# Recognition of an anti-sigma factor antagonist by a nanobody

The target is an anti-sigma factor antagonist from Burkholderiales, possibly one domain of the full protein. The binder is a nanobody of 116 residues.

Target sequence: MPSQGTTAALRIEGEMTIYRAAELKDVLSEALRQAATEARALALDLSLVTEFDSAGVQLLLLARREAERQGQAMHLLAYSPAVREVLDLTGLASRIGHTREGANA

Starting nanobody: QLQLVESGGGLVQAGGSMRLSCAASGTISNYSMGWHRQAPGKQRELVAKIFKGGTLYDDSVKGRFTISRDNTKNTVYLQMNSLKVEDTAVYYCAADDKETREVAYWGQGTQVTVSS

Computed backbone of the complex, before any changes:
Amino acid sequence: MPSQGTTAALRIEGEMTIYRAAELKDVLSEALRQAATEARALALDLSLVTEFDSAGVQLLLLARREAERQGQAMHLLAYSPAVREVLDLTGLASRIGHTREGANA
Amino acid sequence: QLQLVESGGGLVQAGGSMRLSCAASGTISNYSMGWHRQAPGKQRELVAKIFKGGTLYDDSVKGRFTISRDNTKNTVYLQMNSLKVEDTAVYYCAADDKETREVAYWGQGTQVTVSS
Repeated sequence: MPSQGTTAALRIEGEMTIYRAAELKDVLSEALRQAATEARALALDLSLVTEFDSAGVQLLLLARREAERQGQAMHLLAYSPAVREVLDLTGLASRIGHTREGANA
Repeated sequence: QLQLVESGGGLVQAGGSMRLSCAASGTISNYSMGWHRQAPGKQRELVAKIFKGGTLYDDSVKGRFTISRDNTKNTVYLQMNSLKVEDTAVYYCAADDKETREVAYWGQGTQVTVSS
């Protein structure tokens, strides 16, 4: 597929928990900045996240606020059962995990 | 000062695979490492970047290319599968300055040519 995409995909593997919060905050911030520099949307691939807790939720909310502040598109491309379970329990799945922006007519 | 040396480039048929390596002269754990490419007549563009806790890919290569690192060998890899003629470019290894987030060190580049 020979295109310069309008999206950059960030994959996070393993745990998104309190134990990696500082590391992952830096990862998300850097990925957002890189995507913005290239005028691209950021797509989060959380399909290989094996553990996810309330710190993971806070990381996603922080990233969403930062993207919104900059006028940058960001969406969840995919997420694992571990991520889905926590987002469902917290009632945040529709507010964070909505992925409909990838569908162009 | 960090020195980066790419290897593994060459000629490959479309649909084929190739693995690039980038050997660093020192510890890379403090850098975000990446691969960029420059096709003839185009600007250099990011292909993939590896952070301590994640990987970032341009959409055009996601699913075909995999970036990885071995911190014990101070080496970064780019596994390229399902290569297309459009992937033809000079590929550069890069290490980003943690504070400015700009590339602090570039390798010399290695040519990848994908023939039909």

The site combines a strand and a helix. The nanobody's second complementarity-determining region (CDR2) and adjoining framework pair, backbone to backbone, with the target strand from Thr7 to Arg11. Beside it, a target helix presents Val27 and Ala31 among the polar Glu23, Glu30, Arg33 and Gln34, while target loops supply Arg20 and Arg40.

All structures and binding effects are computational predictions, with no experimental measurement behind them. Residues are numbered sequentially, not by an antibody scheme. Each round mutates the current lead, the best design up to that point.

## Round 1: S32N/F51W/R101K

Applied to the starting design, S32N/F51W/R101K strongly disfavors predicted binding. Beforehand, all three binder residues meet target Glu30: Ser32 in CDR1 by a hydrogen bond, Phe51 in CDR2 by packing, and Arg101 in CDR3 by a salt bridge. The variant cannot be placed reliably on the target, and no single mutation can be blamed.

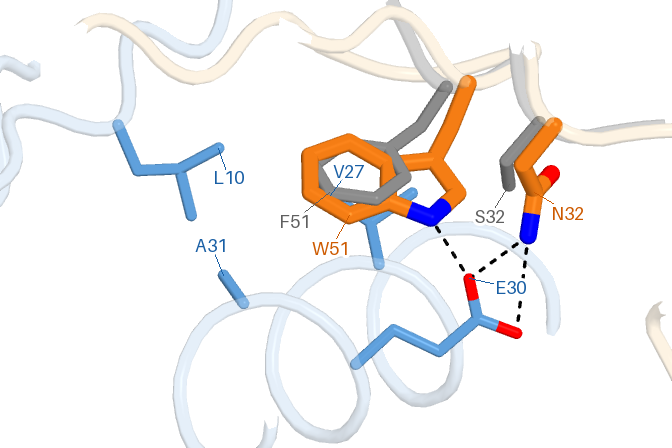
F51W and S32N near target Leu10, Val27, Glu30 and Ala31, with old side chains gray, new ones orange and target residues blue. Only one of the repeated predictions is pictured each time, with dashes for its possible hydrogen bonds; some don't hold up in repeat predictions, and the text doesn't count them.

## Round 2: D58H

The binder bearing D58H is predicted to stick to the target far worse than the current lead. Asp58 in CDR2 forms a salt bridge with target Arg40. With histidine there, no dependable binding geometry emerges, plausibly because a largely neutral ring cannot replace the carboxylate.

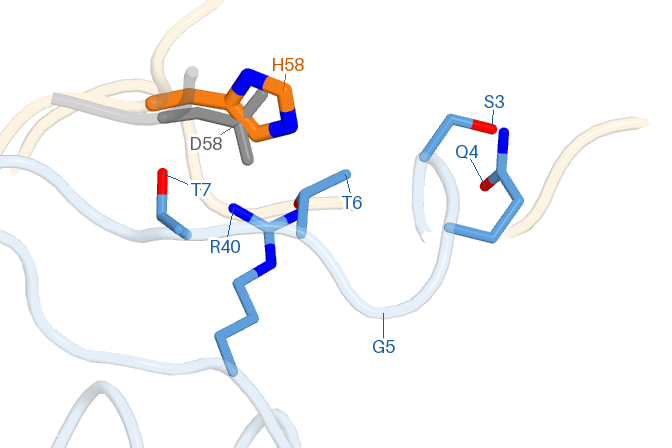
D58H with target Arg40 and the stretch from Ser3 to Thr7.

## Round 3: Y57P

Here Y57P is examined. Computed binding is greatly diminished by it. The backbone of CDR2 Tyr57 hydrogen-bonds to that of target Ala9. Proline lacks an amide hydrogen and fits poorly in a paired strand, which probably explains why the variant finds no settled position.

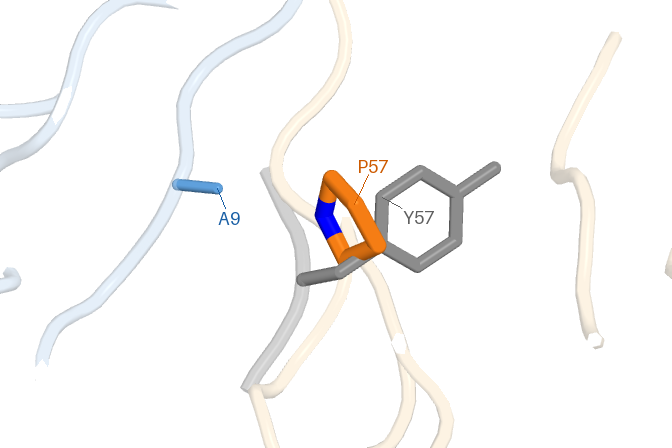
Y57P beside target Ala9.

## Round 4: K52H/T55H/L56H

It seems from the modelling that the K52H/T55H/L56H variant binds far less strongly than the current lead. In the lead's CDR2, Lys52 grazes target Glu23, Thr55 pairs with the backbone of target Arg11, and Leu56 rests against target Ala8, Ala9, Leu10 and Gln34. The variant yields no trustworthy complex. A polar histidine may suit the mostly nonpolar surroundings of Leu56 poorly, but that mutation is not isolated.

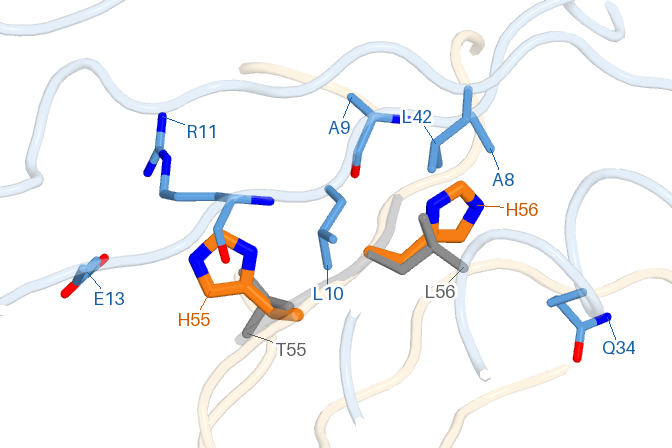
L56H and T55H, overlaid on the earlier design's pose, near target Ala8 to Arg11 and Gln34.

## Round 5: G54Y/T55L/Y57L

Applied to the current lead, G54Y/T55L/Y57L heavily disfavors modelled binding. Binder Gly54 lies just within reach of target Leu10, Arg11 and Val27, while binder Thr55 and Tyr57 pair with the target strand. Tyrosine may be too bulky for the glycine's place, although the variant's uncertain placement leaves the cause open.

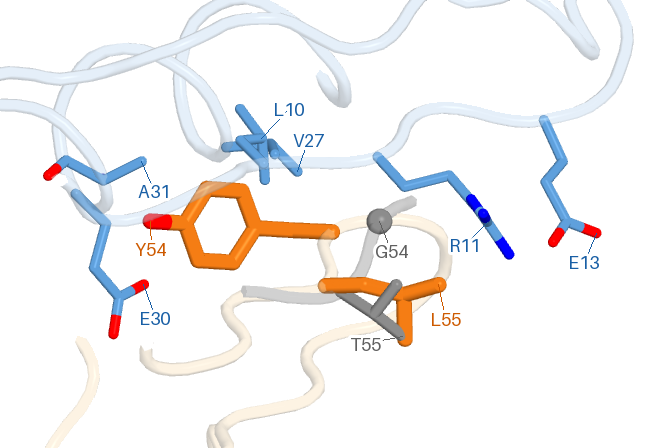
G54Y and T55L, overlaid on the earlier design's pose, near target Leu10, Arg11, Glu13 and Val27.

## Round 6: F51L

The binder bearing F51L is expected to stick about as well as the current lead. Binder Phe51 covers target Leu10, Val27, Glu30 and Ala31, whereas the smaller leucine reaches only the last two. New salt bridges, from binder Glu45 to target Arg40 and binder Lys49 to target Glu30, may compensate. The lead keeps phenylalanine.

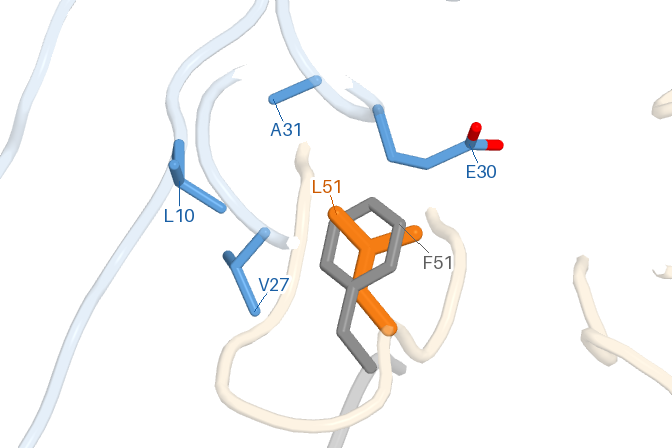
F51L against target Leu10, Val27, Glu30 and Ala31.

## Round 7: G53R/L56N/D96E

Here G53R/L56N/D96E is examined. Predicted binding falls sharply. Binder Gly53 makes a backbone hydrogen bond to target Arg20, so arginine there could bring crowding and repulsion. Asparagine replaces the nonpolar packing surface of binder Leu56, and D96E in CDR3 retains a negative charge that lies near target Glu30 in the lead. Any of these might contribute, and no credible complex is available to distinguish them.

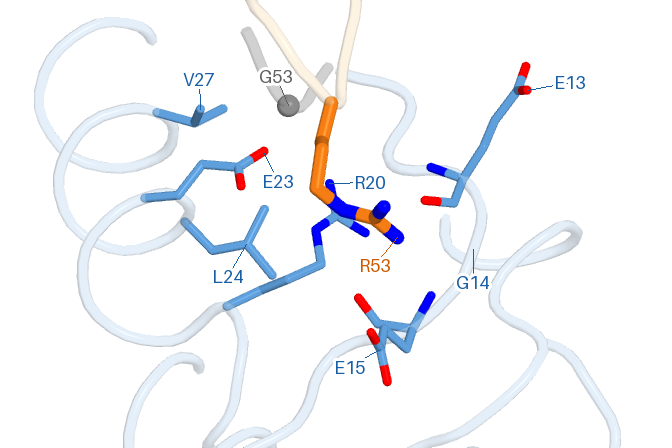
G53R, overlaid on the earlier design's pose, near target Glu13, Arg20 and Glu23.

## Round 8: Y57W

The calculations suggest that the Y57W variant binds less strongly than the current lead. Binder Trp57 keeps the backbone pairing with target Ala9 and adds packing against target Ala9 and Arg11. However, binder Leu46, Phe51 and Lys62 lose their packing with target Glu38, Ala31 and Ala9, respectively. The larger ring appears to gain local contact at the expense of the wider fit.

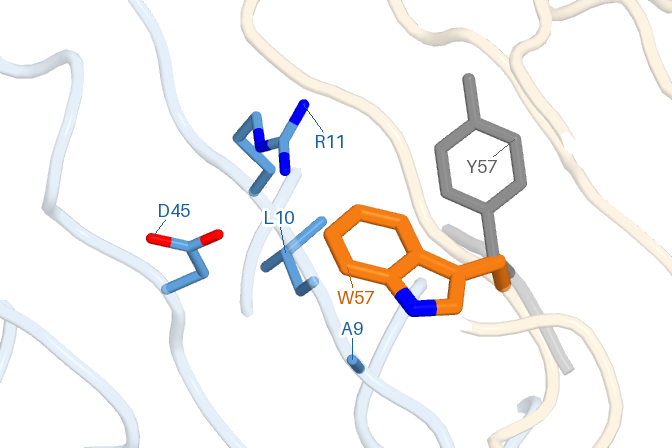
Y57W with target Ala9, Leu10, Arg11 and Asp45.

## Round 9: D58S

Applied to the current lead, D58S strongly disfavors computed binding. Serine is short and uncharged, cannot form a salt bridge with target Arg40, and leaves the complex poorly defined. Since histidine fares similarly, the negative charge is probably what matters at binder position 58.

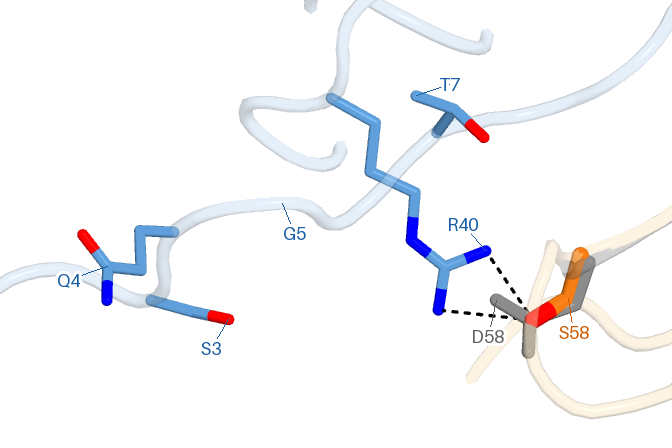
D58S near target Ser3, Gln4, Thr7 and Arg40.

## Round 10: N30G/K52P/R101K

The binder bearing N30G/K52P/R101K is predicted to stick better than the current lead, and all three mutations are carried forward. Position 30 in CDR1 makes no lasting target contact before or after. Binder Pro52, like the lysine, only brushes target Glu23. Binder Lys101 keeps the salt bridge to target Glu30 but loses the arginine's contacts with target Arg33.

These contacts do not explain the gain. Proline may stiffen CDR2 in a useful shape, but this round cannot assign the credit.

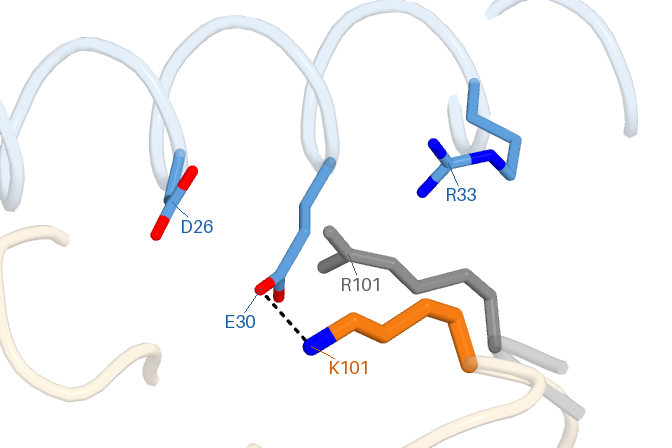
R101K near target Asp26, Glu30 and Arg33.

## Round 11: D96Q

Here D96Q is examined. Modelled binding is severely diminished by it. Asp96 in CDR3 has no persistent target contact in this lead, and the variant with the neutral amide cannot be positioned with confidence. The contacts offer no explanation, and aspartate stays.

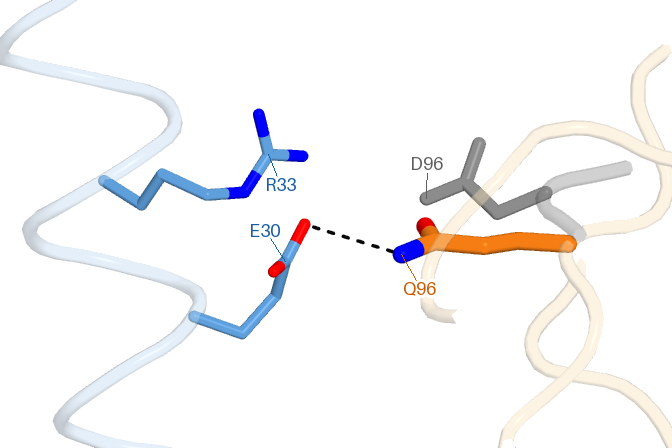
D96Q with target Glu30 and Arg33.

## Round 12: G54A

It seems from the prediction that the G54A variant binds more strongly than the current lead, which it replaces. Where binder Gly54 only skims the surface, the new methyl group settles against target Ile12. Backbone hydrogen bonds also appear from binder Leu46 to target Glu38 and binder Pro52 to target Arg20, and binder Lys49 gains a salt bridge with target Glu30. Alanine plausibly fills a small gap and steadies the turn, where the tyrosine of round 5 may have been too large.

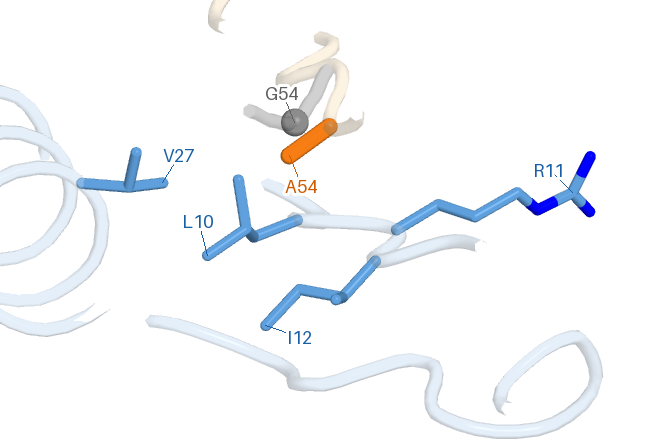
G54A among target Leu10, Arg11, Ile12 and Val27.

## Round 13: P52K

Applied to the current lead, P52K disfavors predicted binding. The restored lysine still lies against target Glu23, but the backbone hydrogen bond to target Arg20 disappears, as does the bond from binder Ser32 to target Glu30. This reversion isolates a benefit of Pro52 in the present lead, perhaps through its restraint of the loop.

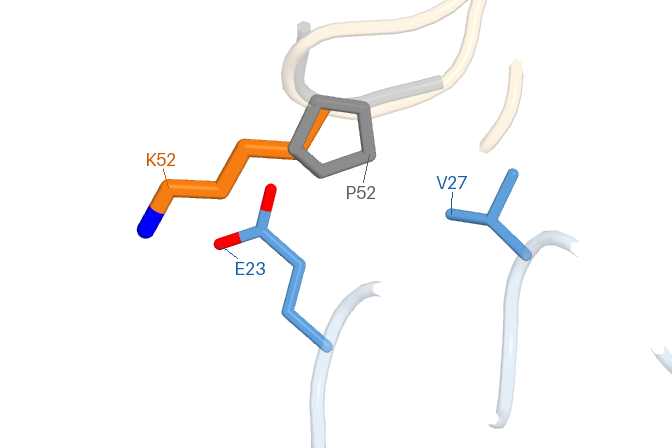
P52K beside target Glu23 and Val27.

## Round 14: S32D/P52K/D96E

The binder bearing S32D/P52K/D96E is computed to stick far worse than the current lead. Binder Asp32 loses the serine's hydrogen bond to target Glu30. Binder Glu96 gains a salt bridge with target Arg33 but remains near that same glutamate. Binder Lys52 keeps the backbone bond to target Arg20 this time. Gathering acids around target Glu30 probably adds to the cost of removing the proline, though the effects are not separated.

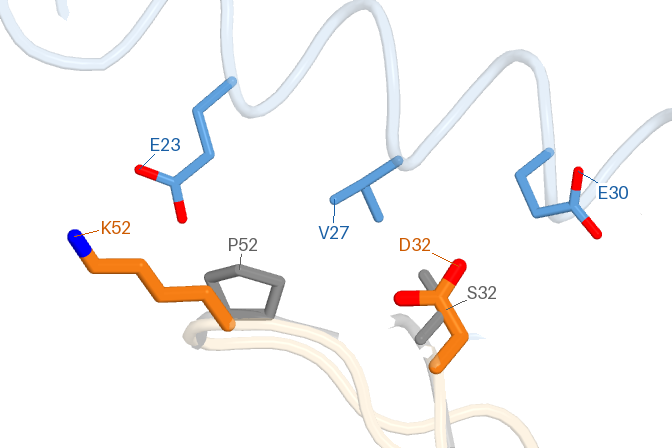
P52K and S32D with target Glu23, Val27 and Glu30.

## Round 15: P52D

Here P52D is examined. Predicted binding is diminished by it. Binder Asp52 preserves the backbone hydrogen bond to target Arg20 but trades packing against target Glu23 for a close approach of like charges. Because lysine also does worse, repulsion is unlikely to be the whole story, and the proline ring itself seems useful.

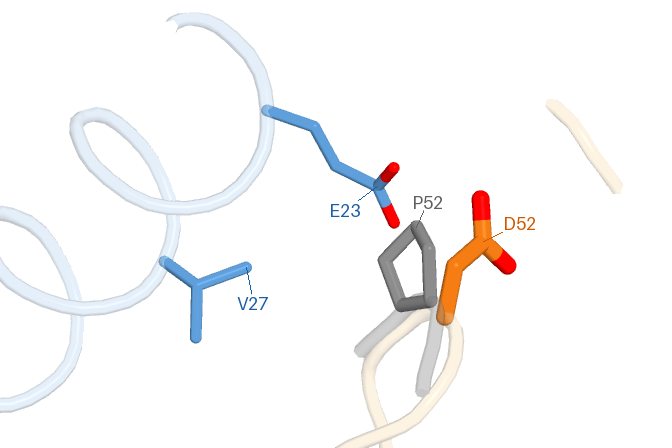
P52D beside target Glu23 and Val27.

## Round 16: D96Q

It seems from the modelling that the D96Q variant binds more strongly than the current lead, and it is carried forward. Binder Asp96 now sits close to target Glu30, and glutamine turns that repulsive pairing into a hydrogen bond. This apparently outweighs the loss of the binder's Ser32 hydrogen bond and Lys101 packing at the same glutamate.

The same mutation fares far worse in round 11, on a lead that differs only in lacking G54A. A small change in CDR2 can thus reverse the predicted effect of one in CDR3, possibly by altering how the nanobody is seated.

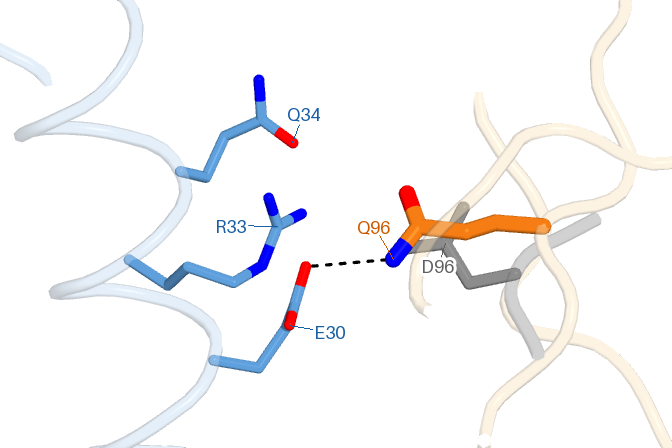
D96Q near target Glu30, Arg33 and Gln34.

## Round 17: F51W

Applied to the current lead, F51W is predicted to be roughly binding-neutral, and it is not kept. Binder Trp51 retains the packing against target Leu10, Val27 and Glu30 and adds a hydrogen bond to Glu30. In possible exchange, binder Lys49 loses its hydrogen bond to target Gln34, and binder Pro52 its packing against target Glu23. Tolerance of both Trp51 and Lys101 casts suspicion on S32N in round 1, although the backgrounds differ.

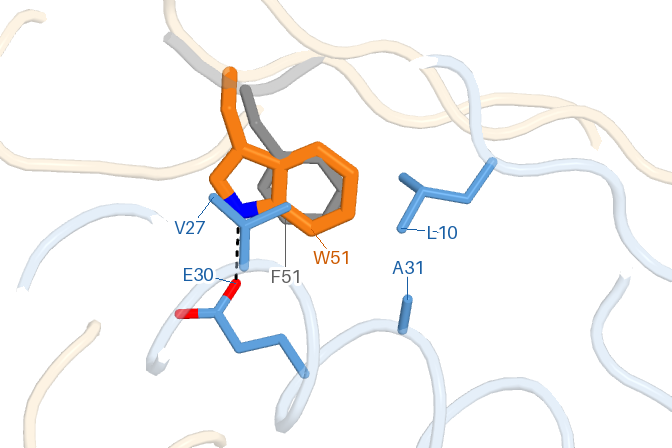
F51W against target Leu10, Val27, Glu30 and Ala31.

## What the target asks of a binder

The best design is the lead from round 16. It carries N30G/K52P/G54A/D96Q/R101K and is predicted to bind far better than the start, with a confidently modelled interface.

Final nanobody: QLQLVESGGGLVQAGGSMRLSCAASGTISGYSMGWHRQAPGKQRELVAKIFPGATLYDDSVKGRFTISRDNTKNTVYLQMNSLKVEDTAVYYCAAQDKETKEVAYWGQGTQVTVSS

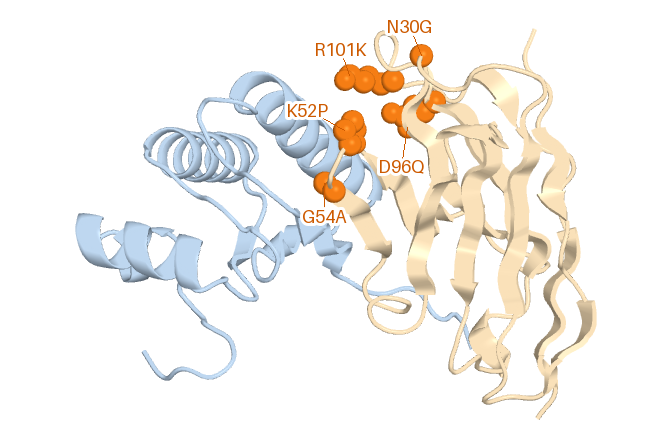
The final complex, with the target pale blue, the binder pale orange and side chains that differ from the start as orange spheres.

The predictions favor an interface carried by CDR2 and its neighboring framework. The backbones of binder Gly53, Thr55, Tyr57 and Asp59 pair with target Glu13, Arg11, Ala9 and Thr7, respectively. Binder Phe51 and Leu56 supply nonpolar packing between the target's strand and helix, with leucine or tryptophan also tolerated at 51. The turn does best with a rigid proline at 52 and a small alanine at 54.

Around this core, the models favor an acid at binder position 58, facing target Arg40. Target Glu30 is best met by positive or neutral hydrogen-bond donors: binder Lys49, Lys101 and, once Ala54 is present, Gln96.

The predictions argue against removing the charge at binder position 58, placing proline or tryptophan at 57, or exchanging Pro52 for lysine or aspartate. Bulk at 53 or 54, polar residues at 56 and an acid at 32 also look unfavorable, but that evidence comes only from combined mutations.